# Substitutions in a nanobody against a DUF4128 protein

The target is a DUF4128 domain-containing protein from Methylorubrum extorquens, and the sequence here may represent a single domain of it. The site spans several strands and their neighbouring loops.

Target sequence: MSVDAAIQAALYEHLKRLTLPTALPLAPEGKSFDAGGKAYLRPAYLPAEASAPHIPFDGDAEHVGLYQISVFWPAGKGIADPLAVADAIRAHFARGTEFRLNGIDLRILREPSTLPAVQEPSWLQIPVRVPWWACVTADA

Starting nanobody: QVQLVESGGGLVRTGGSLRLSCAASGSSLSLDLVKWYRQAPGLQREWIATIFRDGSVRYASSVEGRFTGSRENEETVYLYLNNLEPEDTAVYYCEVIDVDTLESYWGQGTQVTVSS

Here is the predicted structure of the unmutated complex.
Amino acid sequence: MSVDAAIQAALYEHLKRLTLPTALPLAPEGKSFDAGGKAYLRPAYLPAEASAPHIPFDGDAEHVGLYQISVFWPAGKGIADPLAVADAIRAHFARGTEFRLNGIDLRILREPSTLPAVQEPSWLQIPVRVPWWACVTADA
Amino acid sequence: QVQLVESGGGLVRTGGSLRLSCAASGSSLSLDLVKWYRQAPGLQREWIATIFRDGSVRYASSVEGRFTGSRENEETVYLYLNNLEPEDTAVYYCEVIDVDTLESYWGQGTQVTVSS
């Protein structure tokens, strides 16, 4: 499994533990998804480009990036409910949250940001951006 | 316009200590994550430590126990180098990533030379 796949999997597993008063389905990354006109969440894995001109090293390594979780809400229903979902996502990925999966240590770097809503004909989208740091320990 | 400046390098004998600093100017850059690297001549750049906004630090195993990172304030972090050995001779760099844009900022580096 690639490092990117491992980090993405760790973020996704944490997202799956989100508890909402009314559960929302998660759109799979990179696959078609039919929401049937109902609210849903769409995660996107956004790793940083190589942050240094020359990174390859046989020792410990680290990675930085964003995990964007967009709240998709049916248009014309107001913004209060999807903002409450965005608030729950921000709390679930609160600054300093740490978790580990398959040799990846992950930490949430900063309180996630709720970005301006994007109004589409059928949907209101509220993006939430989660900045993360990950460390991969080199195996002998 | 953002600038990072490392300082505190120099020549020191084996067993000596130095304090490196990384300071940001230009005020719009968040220091949520400050990373220290070093690069010896002919070698690849090596990650050493990451200093988080809350002051906690993660270290590479090669330097754990000898180096200590700390945050002075929102614009300045330190890296304390203790029990230095000739193998620690390198140019030491700090890097900051703007977590909103994923843009990377580097300093010019500061030379550390450890003599027998």
């Amino acid at each position: 499994m690639s490092v990117d796949a491992a980090i993405q999997a760790a973020l996704y597993e944490h997202l799956k533990r989100l508890t909402l008063p009314t559960a929302l389905p998660l759109a799979p990354e990179g696959k078609s998804f039919d929401a049937g006109g109902k609210a849903y969440l769409r995660p996107a894995y956004l790793p940083a480009e190589a942050s240094a001109p020359h990174i390859p090293f046989d020792g410990d390594a680290e990675h930085v990036g964003l995990y964007q979780i967009s709240v998709f809400w049916p248009a014309g229903k107001g913004i209060a409910d999807p903002l409450a979902v965005a608030d729950a996502i921000r709390a679930h990925f609160a600054r300093g949250t740490e978790f580990r999966l398959n040799g990846i240590d992950l930490r949430i770097l900063r309180e996630p940001s709720t970005l301006p809503a994007v109004q589409e004909p059928s949907w209101l989208q509220i993006p939430v951006r989660v900045p993360w740091w990950a460390c991969v320990t080199a195996d002998a | 316009q953002v600038q990072l400046v490392e300082s505190g390098g120099g020549l020191v004998r084996t067993g000596g200590s130095l304090r490196l600093s990384c300071a940001a100017s230009g005020s719009s850059l968040s220091l949520d994550l400050v990373k220290w690297y070093r690069q010896a001549p002919g070698l690849q750049r090596e990650w050493i430590a990451t200093i988080f906004r809350d002051g906690s630090v993660r270290y590479a195993s090669s330097v754990e126990g000898r180096f200590t990172g700390s945050r002075e304030n929102e614009e300045t972090v330190y890296l304390y180098l203790n029990n230095l050995e000739p193998e620690d001779t390198a140019v030491y760099y700090c890097e900051v990533i703007d977590v909103d844009t994923l843009e990377s900022y580097w300093g010019q580096g500061t030379q550390v030379t450890v003599s027998s």

Residues are numbered sequentially along each chain, without an antibody numbering scheme. The target presents hydrophobic side chains (Val64, Leu109, Trp133) among polar and charged ones (Ser51, Glu62, Asp105, Arg107, Arg110), and the nanobody meets them with its three CDR loops and part of its framework.

All structures and binding effects described here are computed, not measured. Each candidate is built on the working design, the best one so far, and compared with it.

## Candidate 1: F52S

The F52S form of the binder is predicted to grip the target far less tightly. In CDR2, Phe52 rests against the target's Arg107, Leu109 and Trp133. Serine instead hydrogen bonds to target Glu62 and Trp133, the pose shifts, and binder Leu33 loses touch with Leu109 and Trp133. A small polar group apparently cannot replace a ring covering this largely hydrophobic patch. The starting design stays.

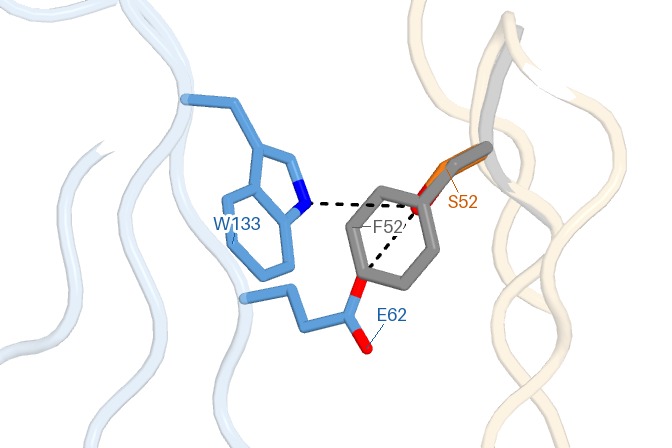
F52S near target Glu62 and Trp133, with the old binder laid onto the new pose, the old side chain gray, the new one orange and target residues blue. Each close-up shows one of several predicted models, with close polar atoms joined by dashes; only those that persist from model to model count as bonds in the text.

## Candidate 2: D32K, K35N, F52M, V99I

With D32K, K35N, F52M and V99I, interaction with the target is expected to be strongly disfavoured. In CDR1, Asp32 loses its salt bridge to target Arg110, and Lys35 its contacts with target Ser51 and Glu62. The binder docks differently, with Met52 against the target's Glu62, His63 and Val64, and Ile99 against Leu109 and Trp133. No single substitution can be blamed, and none is kept.

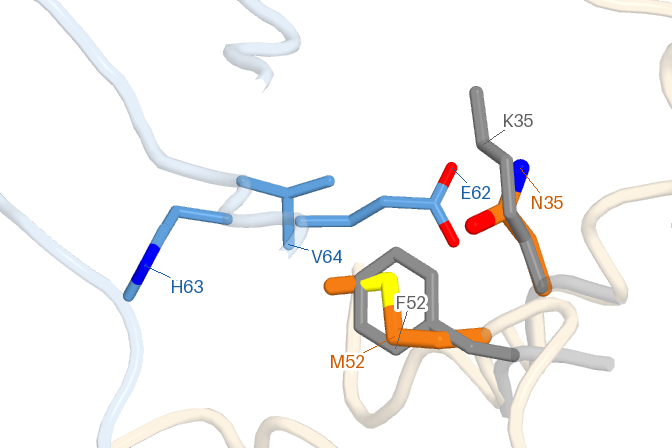
F52M and K35N with target Glu62, His63 and Val64, the old binder laid onto the new pose.

## Candidate 3: F52W, R58L, E95H, V99Y

The complex with the F52W, R58L, E95H, V99Y variant is predicted to be much weaker, and its geometry is uncertain. Leucine cannot reproduce the salt bridge from binder Arg58 to target Asp105, and the binder's Glu95, which hydrogen bonds to target Ser51, is also replaced. Larger rings at 52 and 99 might crowd the interface, but no reliable contacts are available to show it. The set is dropped.

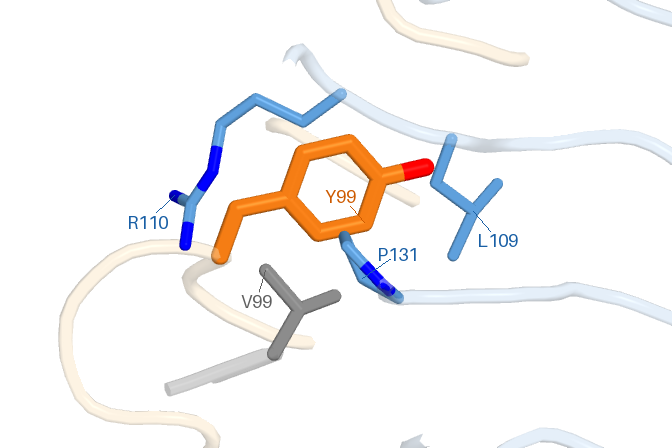
V99Y with target Leu109, Arg110 and Pro131, the variant laid onto the earlier design's pose.

## Candidate 4: D32W, K35Y, E95Q, V99W

The D32W, K35Y, E95Q, V99W variant is modelled as about as good a binder as the working design. In a shifted pose, Trp32 lies against the target's Arg95, Leu109 and Arg110, Trp99 reaches Val64 and Pro131 as well, and Tyr35 meets Pro53. This new packing may offset the lost salt bridge to target Arg110 and hydrogen bonds to Ser51. The working design is unchanged.

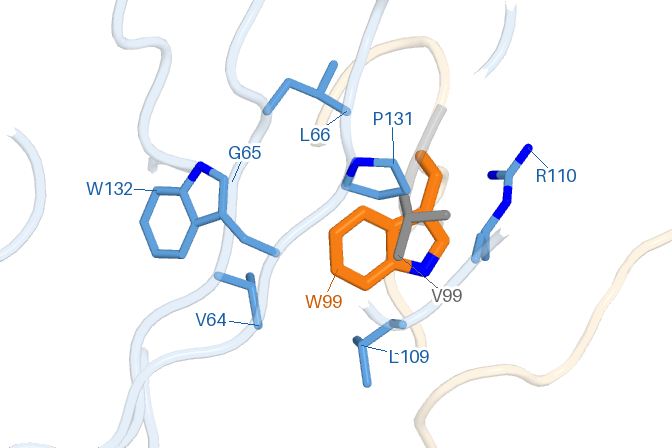
V99W among target residues including Val64, Leu109, Arg110 and Pro131.

## Candidate 5: K35R

The K35R form is predicted to hold the target about as tightly as before. Arginine preserves lysine's hydrogen bond to target Ser51 and its packing against Glu62, and adds a salt bridge to that glutamate. Either long, positive side chain seems to suit this spot, and an extra ion pair need not bring a gain. Lys35 stays.

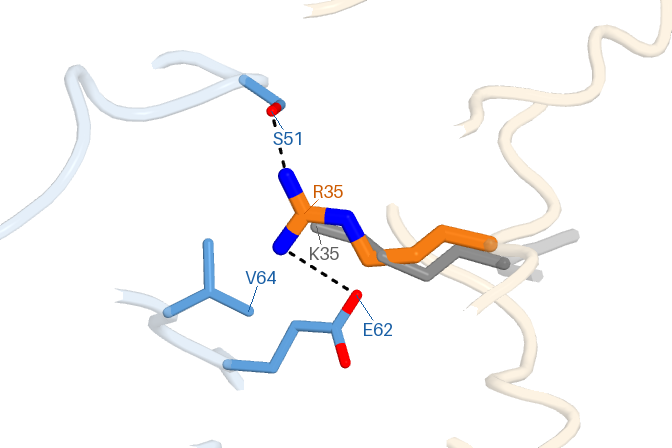
K35R beside target Ser51, Glu62 and Val64.

## Candidate 6: L33M

Under L33M, interaction with the target is predicted to be favoured. This CDR1 residue touches the target's Val64, Leu109 and Trp133 both before and after, while framework Tyr37 gains contact with target Ser51. Flexible methionine may settle more comfortably on the hydrophobic patch, though the contacts say little about why. L33M enters the working design.

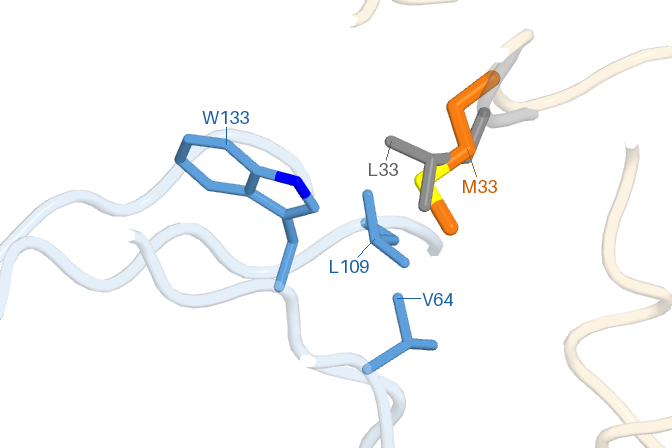
L33M against target Val64, Leu109 and Trp133.

## Candidate 7: K35Y, R58I, E95Q, I97L

With K35Y, R58I, E95Q and I97L, the complex is computed to be far less stable, and no dependable pose emerges. The working design pairs Lys35 with target Glu62 and Arg58 with target Asp105, and both charges disappear. K35Y and E95Q were tolerated in candidate 4, so suspicion falls on R58I, on I97L beside target Val64, or on the combination. All are discarded.

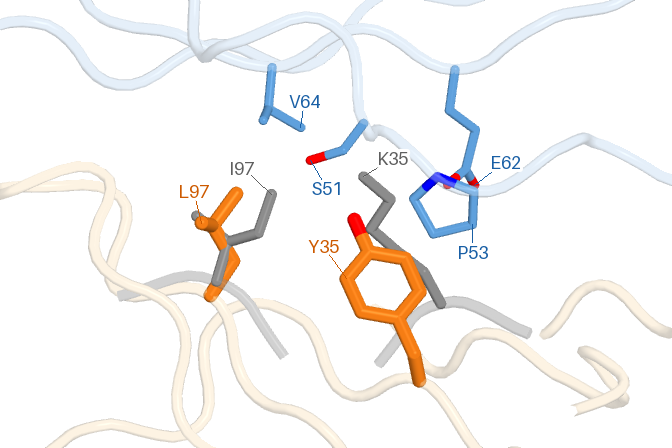
K35Y and I97L with target Ser51, Pro53, Glu62 and Val64.

## Candidate 8: S56E, R58K, V99Q, L102M

The S56E, R58K, V99Q, L102M variant is predicted to be a much worse binder. Lys58 still pairs with target Asp105 and adds Glu98, but Glu56 gives up serine's hydrogen bond to target Arg107 and brings negative charge near that same Glu98. In CDR3, Gln99 trades target Pro131 for Leu109, and Met102 loses Gly65 and Leu66. The pose shifts, with repulsion and poorer packing both plausible causes. Nothing carries forward.

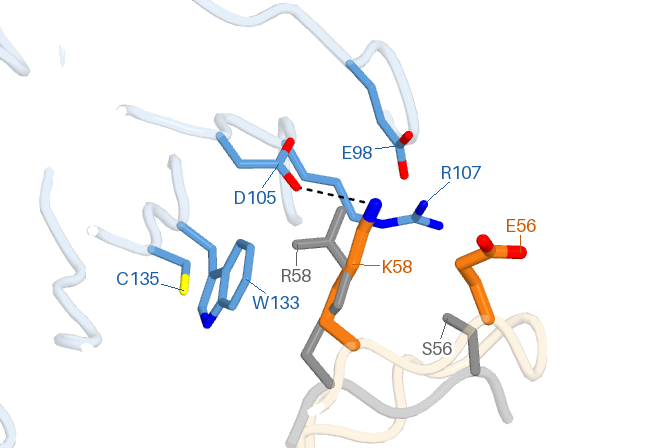
R58K and S56E near target Glu98, Asp105, Arg107 and Trp133.

## Candidate 9: L31D, V99P

The L31D, V99P form is expected to grip the target far more weakly. Leu31 has no stable contact, and Asp31 only grazes target Arg110. Pro99 keeps contact with Arg110 and exchanges Pro131 for Leu109. Elsewhere, binder Tyr37 loses target Ser51 and Glu62, and binder Arg53 comes close to the like-charged Arg110. These indirect effects may explain the decline, and the pair is set aside.

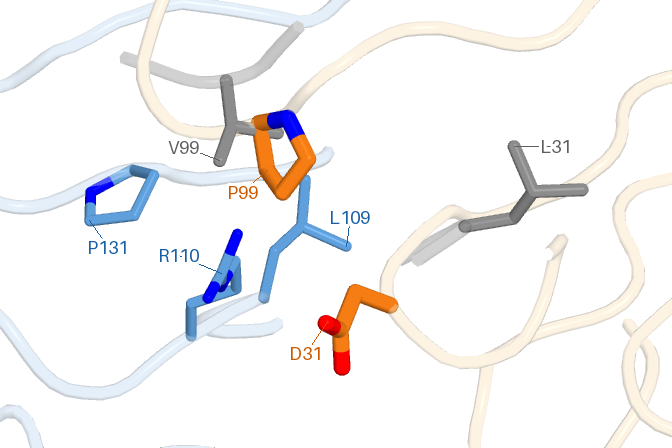
V99P and L31D with target Leu109, Arg110 and Pro131.

## Candidate 10: S30D, M33L, R53M, I97R

With S30D, M33L, R53M and I97R, interaction is predicted to be favoured. In CDR3, Arg97 retains isoleucine's packing against target Val64 and adds hydrogen bonds to Ser51 and the backbone of Glu49. In CDR2, Met53 removes a positive charge near target Arg95 and leans on Leu109.

Position 30 makes no lasting contact, the restored Leu33 touches only target Leu109, and binder Asp32 loses its salt bridge. The changes at 53 and 97 offer the likeliest explanation, but neither is tested alone. All four are adopted, undoing L33M.

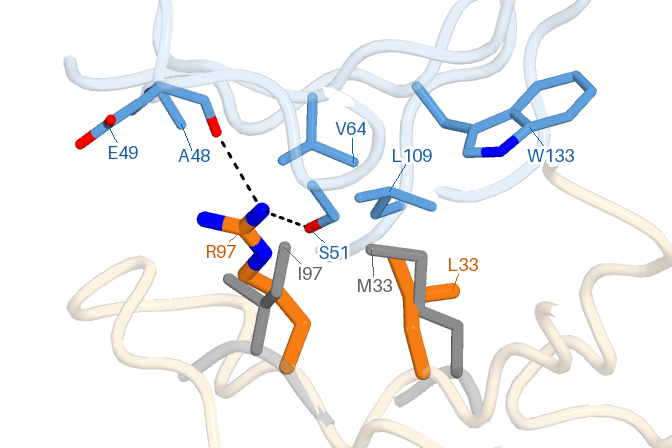
M33L and I97R with target Glu49, Ser51, Val64, Leu109 and Trp133.

## Candidate 11: K35L, F52W, Y59H, V99Y

The complex with the K35L, F52W, Y59H, V99Y variant is modelled as much weaker. Leu35 still touches target Glu62 but cannot form a salt bridge, and binder Thr50 loses its hydrogen bond there too, possibly leaving that carboxylate poorly compensated. Trp52 keeps phenylalanine's partners, position 59 remains marginal, and Tyr99 swaps target Arg110 for Val64 and Pro131. The working design stands.

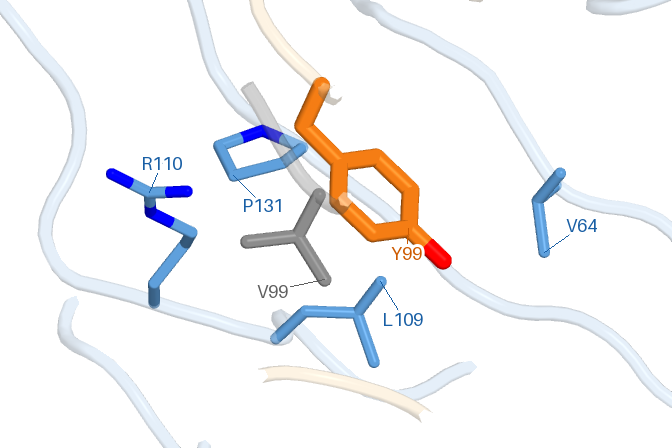
V99Y among target Val64, Leu109, Arg110 and Pro131.

## Candidate 12: V99P

The V99P variant is predicted to be roughly as good a binder as the working design. Proline, compact and nonpolar like valine, lies against the same target residues, Leu109 and Arg110. This suggests that candidate 9's decline depended on more than proline alone, although the background differs. Val99 is retained.

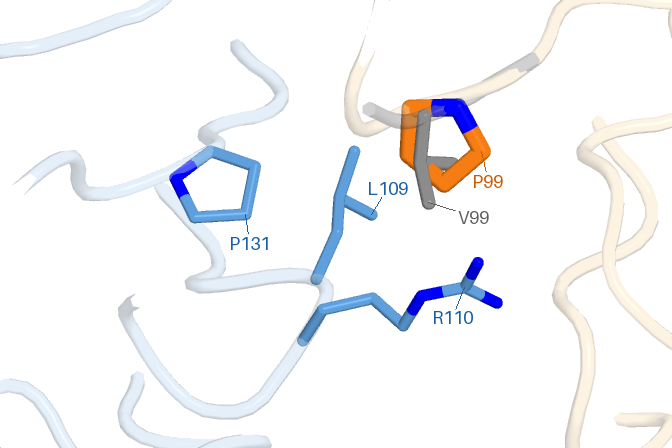
V99P beside target Leu109, Arg110 and Pro131.

## Candidate 13: F52Y, M53Y, S56R, V99D

The F52Y, M53Y, S56R, V99D form is predicted to hold the target far less tightly, with no trustworthy pose. Arg56 puts a positive charge where serine hydrogen bonded to target Arg107. Asp99 and both tyrosines add polar groups at positions that packed against target Leu109. These are only possible liabilities, and the candidate is not kept.

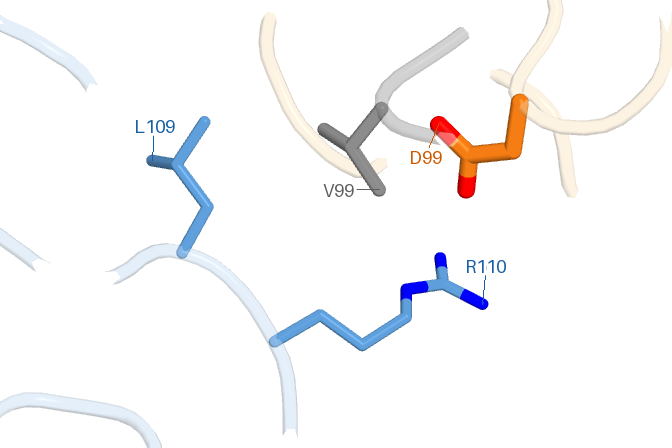
V99D with target Leu109 and Arg110, the variant laid onto the earlier design's pose.

## Candidate 14: F52E, R97Y

Under F52E and R97Y, interaction is expected to be heavily disfavoured, and the binder cannot be placed with confidence. Glutamate might seem a partner for target Arg107, but it replaces a ring that also covers Leu109 and Trp133. Tyrosine is unlikely to reproduce Arg97's hydrogen bonds to target Glu49 and Ser51. Either could be costly, and neither is kept.

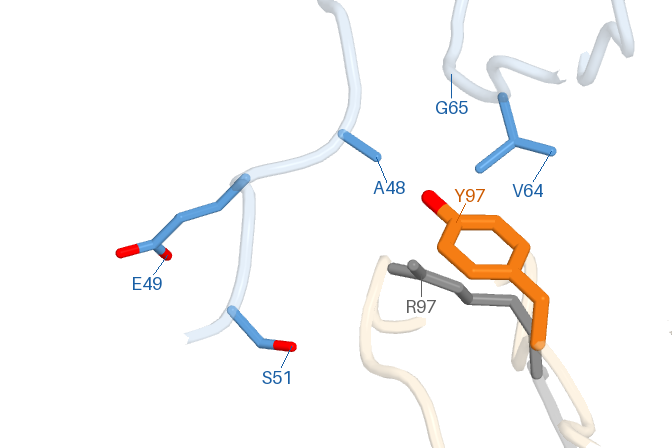
R97Y near target Ala48, Glu49, Ser51 and Val64.

## Candidate 15: L31D, D32Y

The complex with the L31D, D32Y variant is predicted to be tighter. The contacts do not explain this well. Leu31's backbone hydrogen bond to target Arg110 gives way to a glancing contact from Asp31, and position 32 has no steady partner before or after. Binder Val99 gains target Pro131, perhaps through a small loop adjustment. Both substitutions join the working design, even though L31D fared poorly in different company in candidate 9.

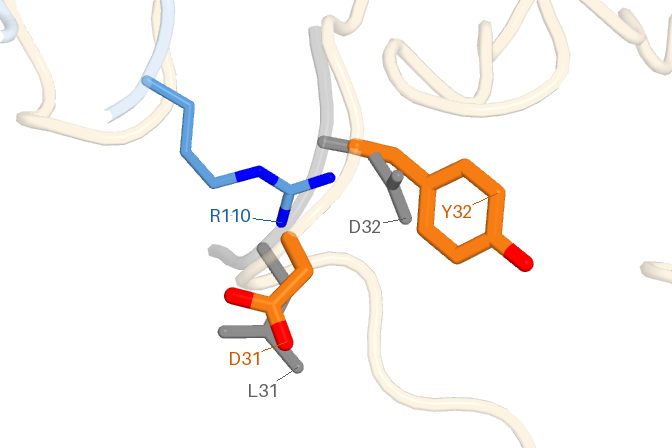
L31D and D32Y near target Arg110.

## Candidate 16: T50L, F52S, R58G, E95D

The T50L, F52S, R58G, E95D variant is computed to be a far poorer binder. Asp95 preserves the hydrogen bond to target Ser51, but CDR2 gives up much of its hold. Leu50 cannot hydrogen bond to target Glu62, Ser52 scarcely reaches Arg107 and Leu109, and Gly58 abandons Asp105 and Trp133. New framework contacts with target Ile55 and Phe57 apparently do not compensate. The set is rejected.

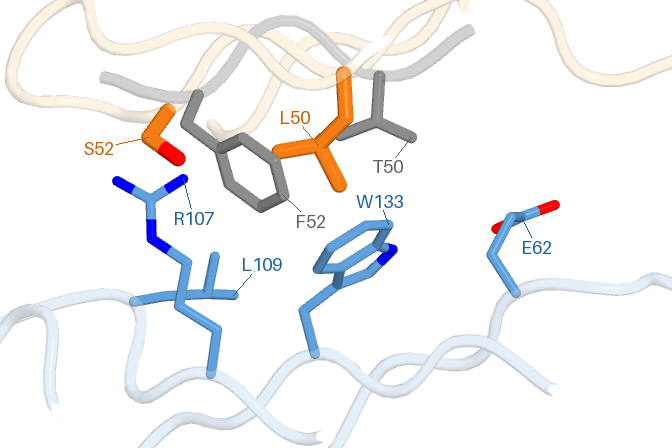
F52S and T50L with target Glu62, Arg107, Leu109 and Trp133.

## Candidate 17: F52L, D54Y, R97N, L102V

The F52L, D54Y, R97N, L102V form is predicted to grip much less tightly. Leu52 keeps only target Trp133, and Tyr54 exchanges a salt bridge with target Arg107 for packing against Arg95. The shorter Asn97 loses the hydrogen bonds to target Glu49 and Ser51. Val102 retains leucine's partners, making it the least obvious suspect. The working design remains.

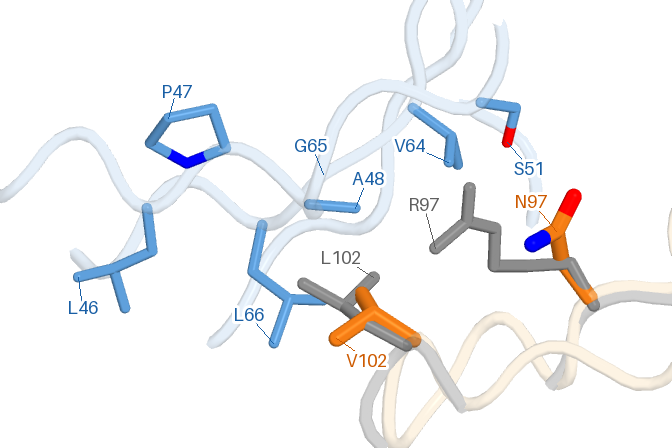
L102V and R97N with target Ala48, Ser51, Val64, Gly65 and Leu66.

## Candidate 18: T50V, F52L, R58V, V99I

With T50V, F52L, R58V and V99I, interaction is predicted to be disfavoured. Val50, Leu52 and Val58 all still touch target Trp133, which may limit the damage, but they lose, respectively, the hydrogen bond to Glu62, the packing against Leu109 and the salt bridge to Asp105. Ile99 keeps valine's partners, while framework Trp47 loses target Trp133 and Cys135. None is adopted.

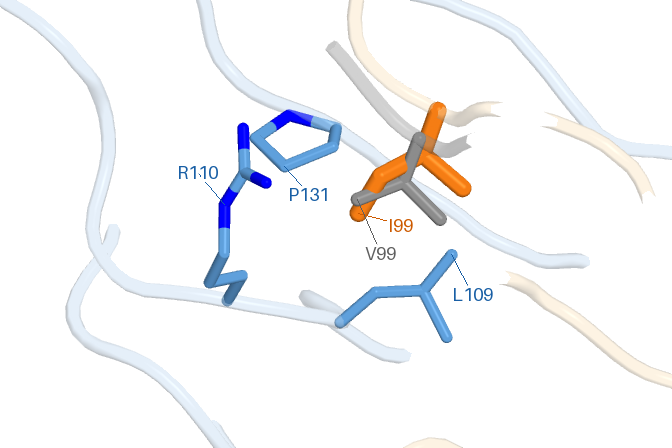
V99I against target Leu109, Arg110 and Pro131.

## The resulting design

The best design overall is candidate 15, which differs from the start by S30D, L31D, D32Y, R53M and I97R. It is predicted to bind far better than the starting nanobody, with a confidently modelled interface.

Final sequence: QVQLVESGGGLVRTGGSLRLSCAASGSSLDDYLVKWYRQAPGLQREWIATIFMDGSVRYASSVEGRFTGSRENEETVYLYLNNLEPEDTAVYYCEVRDVDTLESYWGQGTQVTVSS

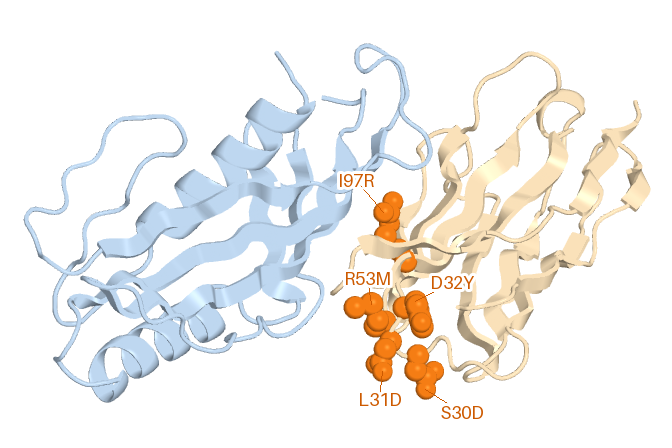
The whole final complex, with the target pale blue, the binder pale orange and side chains that differ from the start as orange spheres.

## What this target wants from a binder

The predictions favour phenylalanine at binder position 52, covering the target's Arg107, Leu109 and Trp133. Every candidate that replaces it fares worse, although only serine is tested alone. Nonpolar side chains at 33, 53 and 99 extend the packing around Leu109, framework Trp47 adds to it at Trp133, and Leu102 covers target Ala48, Gly65 and Leu66.

Around this core, the favoured designs match the target's polar groups. Binder Lys35 and Thr50 meet Glu62, with arginine also acceptable at 35. Arg58 pairs with Asp105, Asp54 and Ser56 with Arg107, and Asp100 with Arg110. Glu95 hydrogen bonds to target Ser51, as does Arg97, which is long enough to reach the Glu49 backbone while packing against Val64. Most of these preferences are inferred from contacts and combined substitutions, so they are less certain.

The predictions argue against shrinking Phe52, stripping the polar groups from positions 50 and 58, or placing like charges near the target's Arg95, Glu98, Arg107 and Arg110. Binder positions 30 to 32 make little direct contact in the final design and appear to leave more room for variation, though their effects depend on the substitutions around them.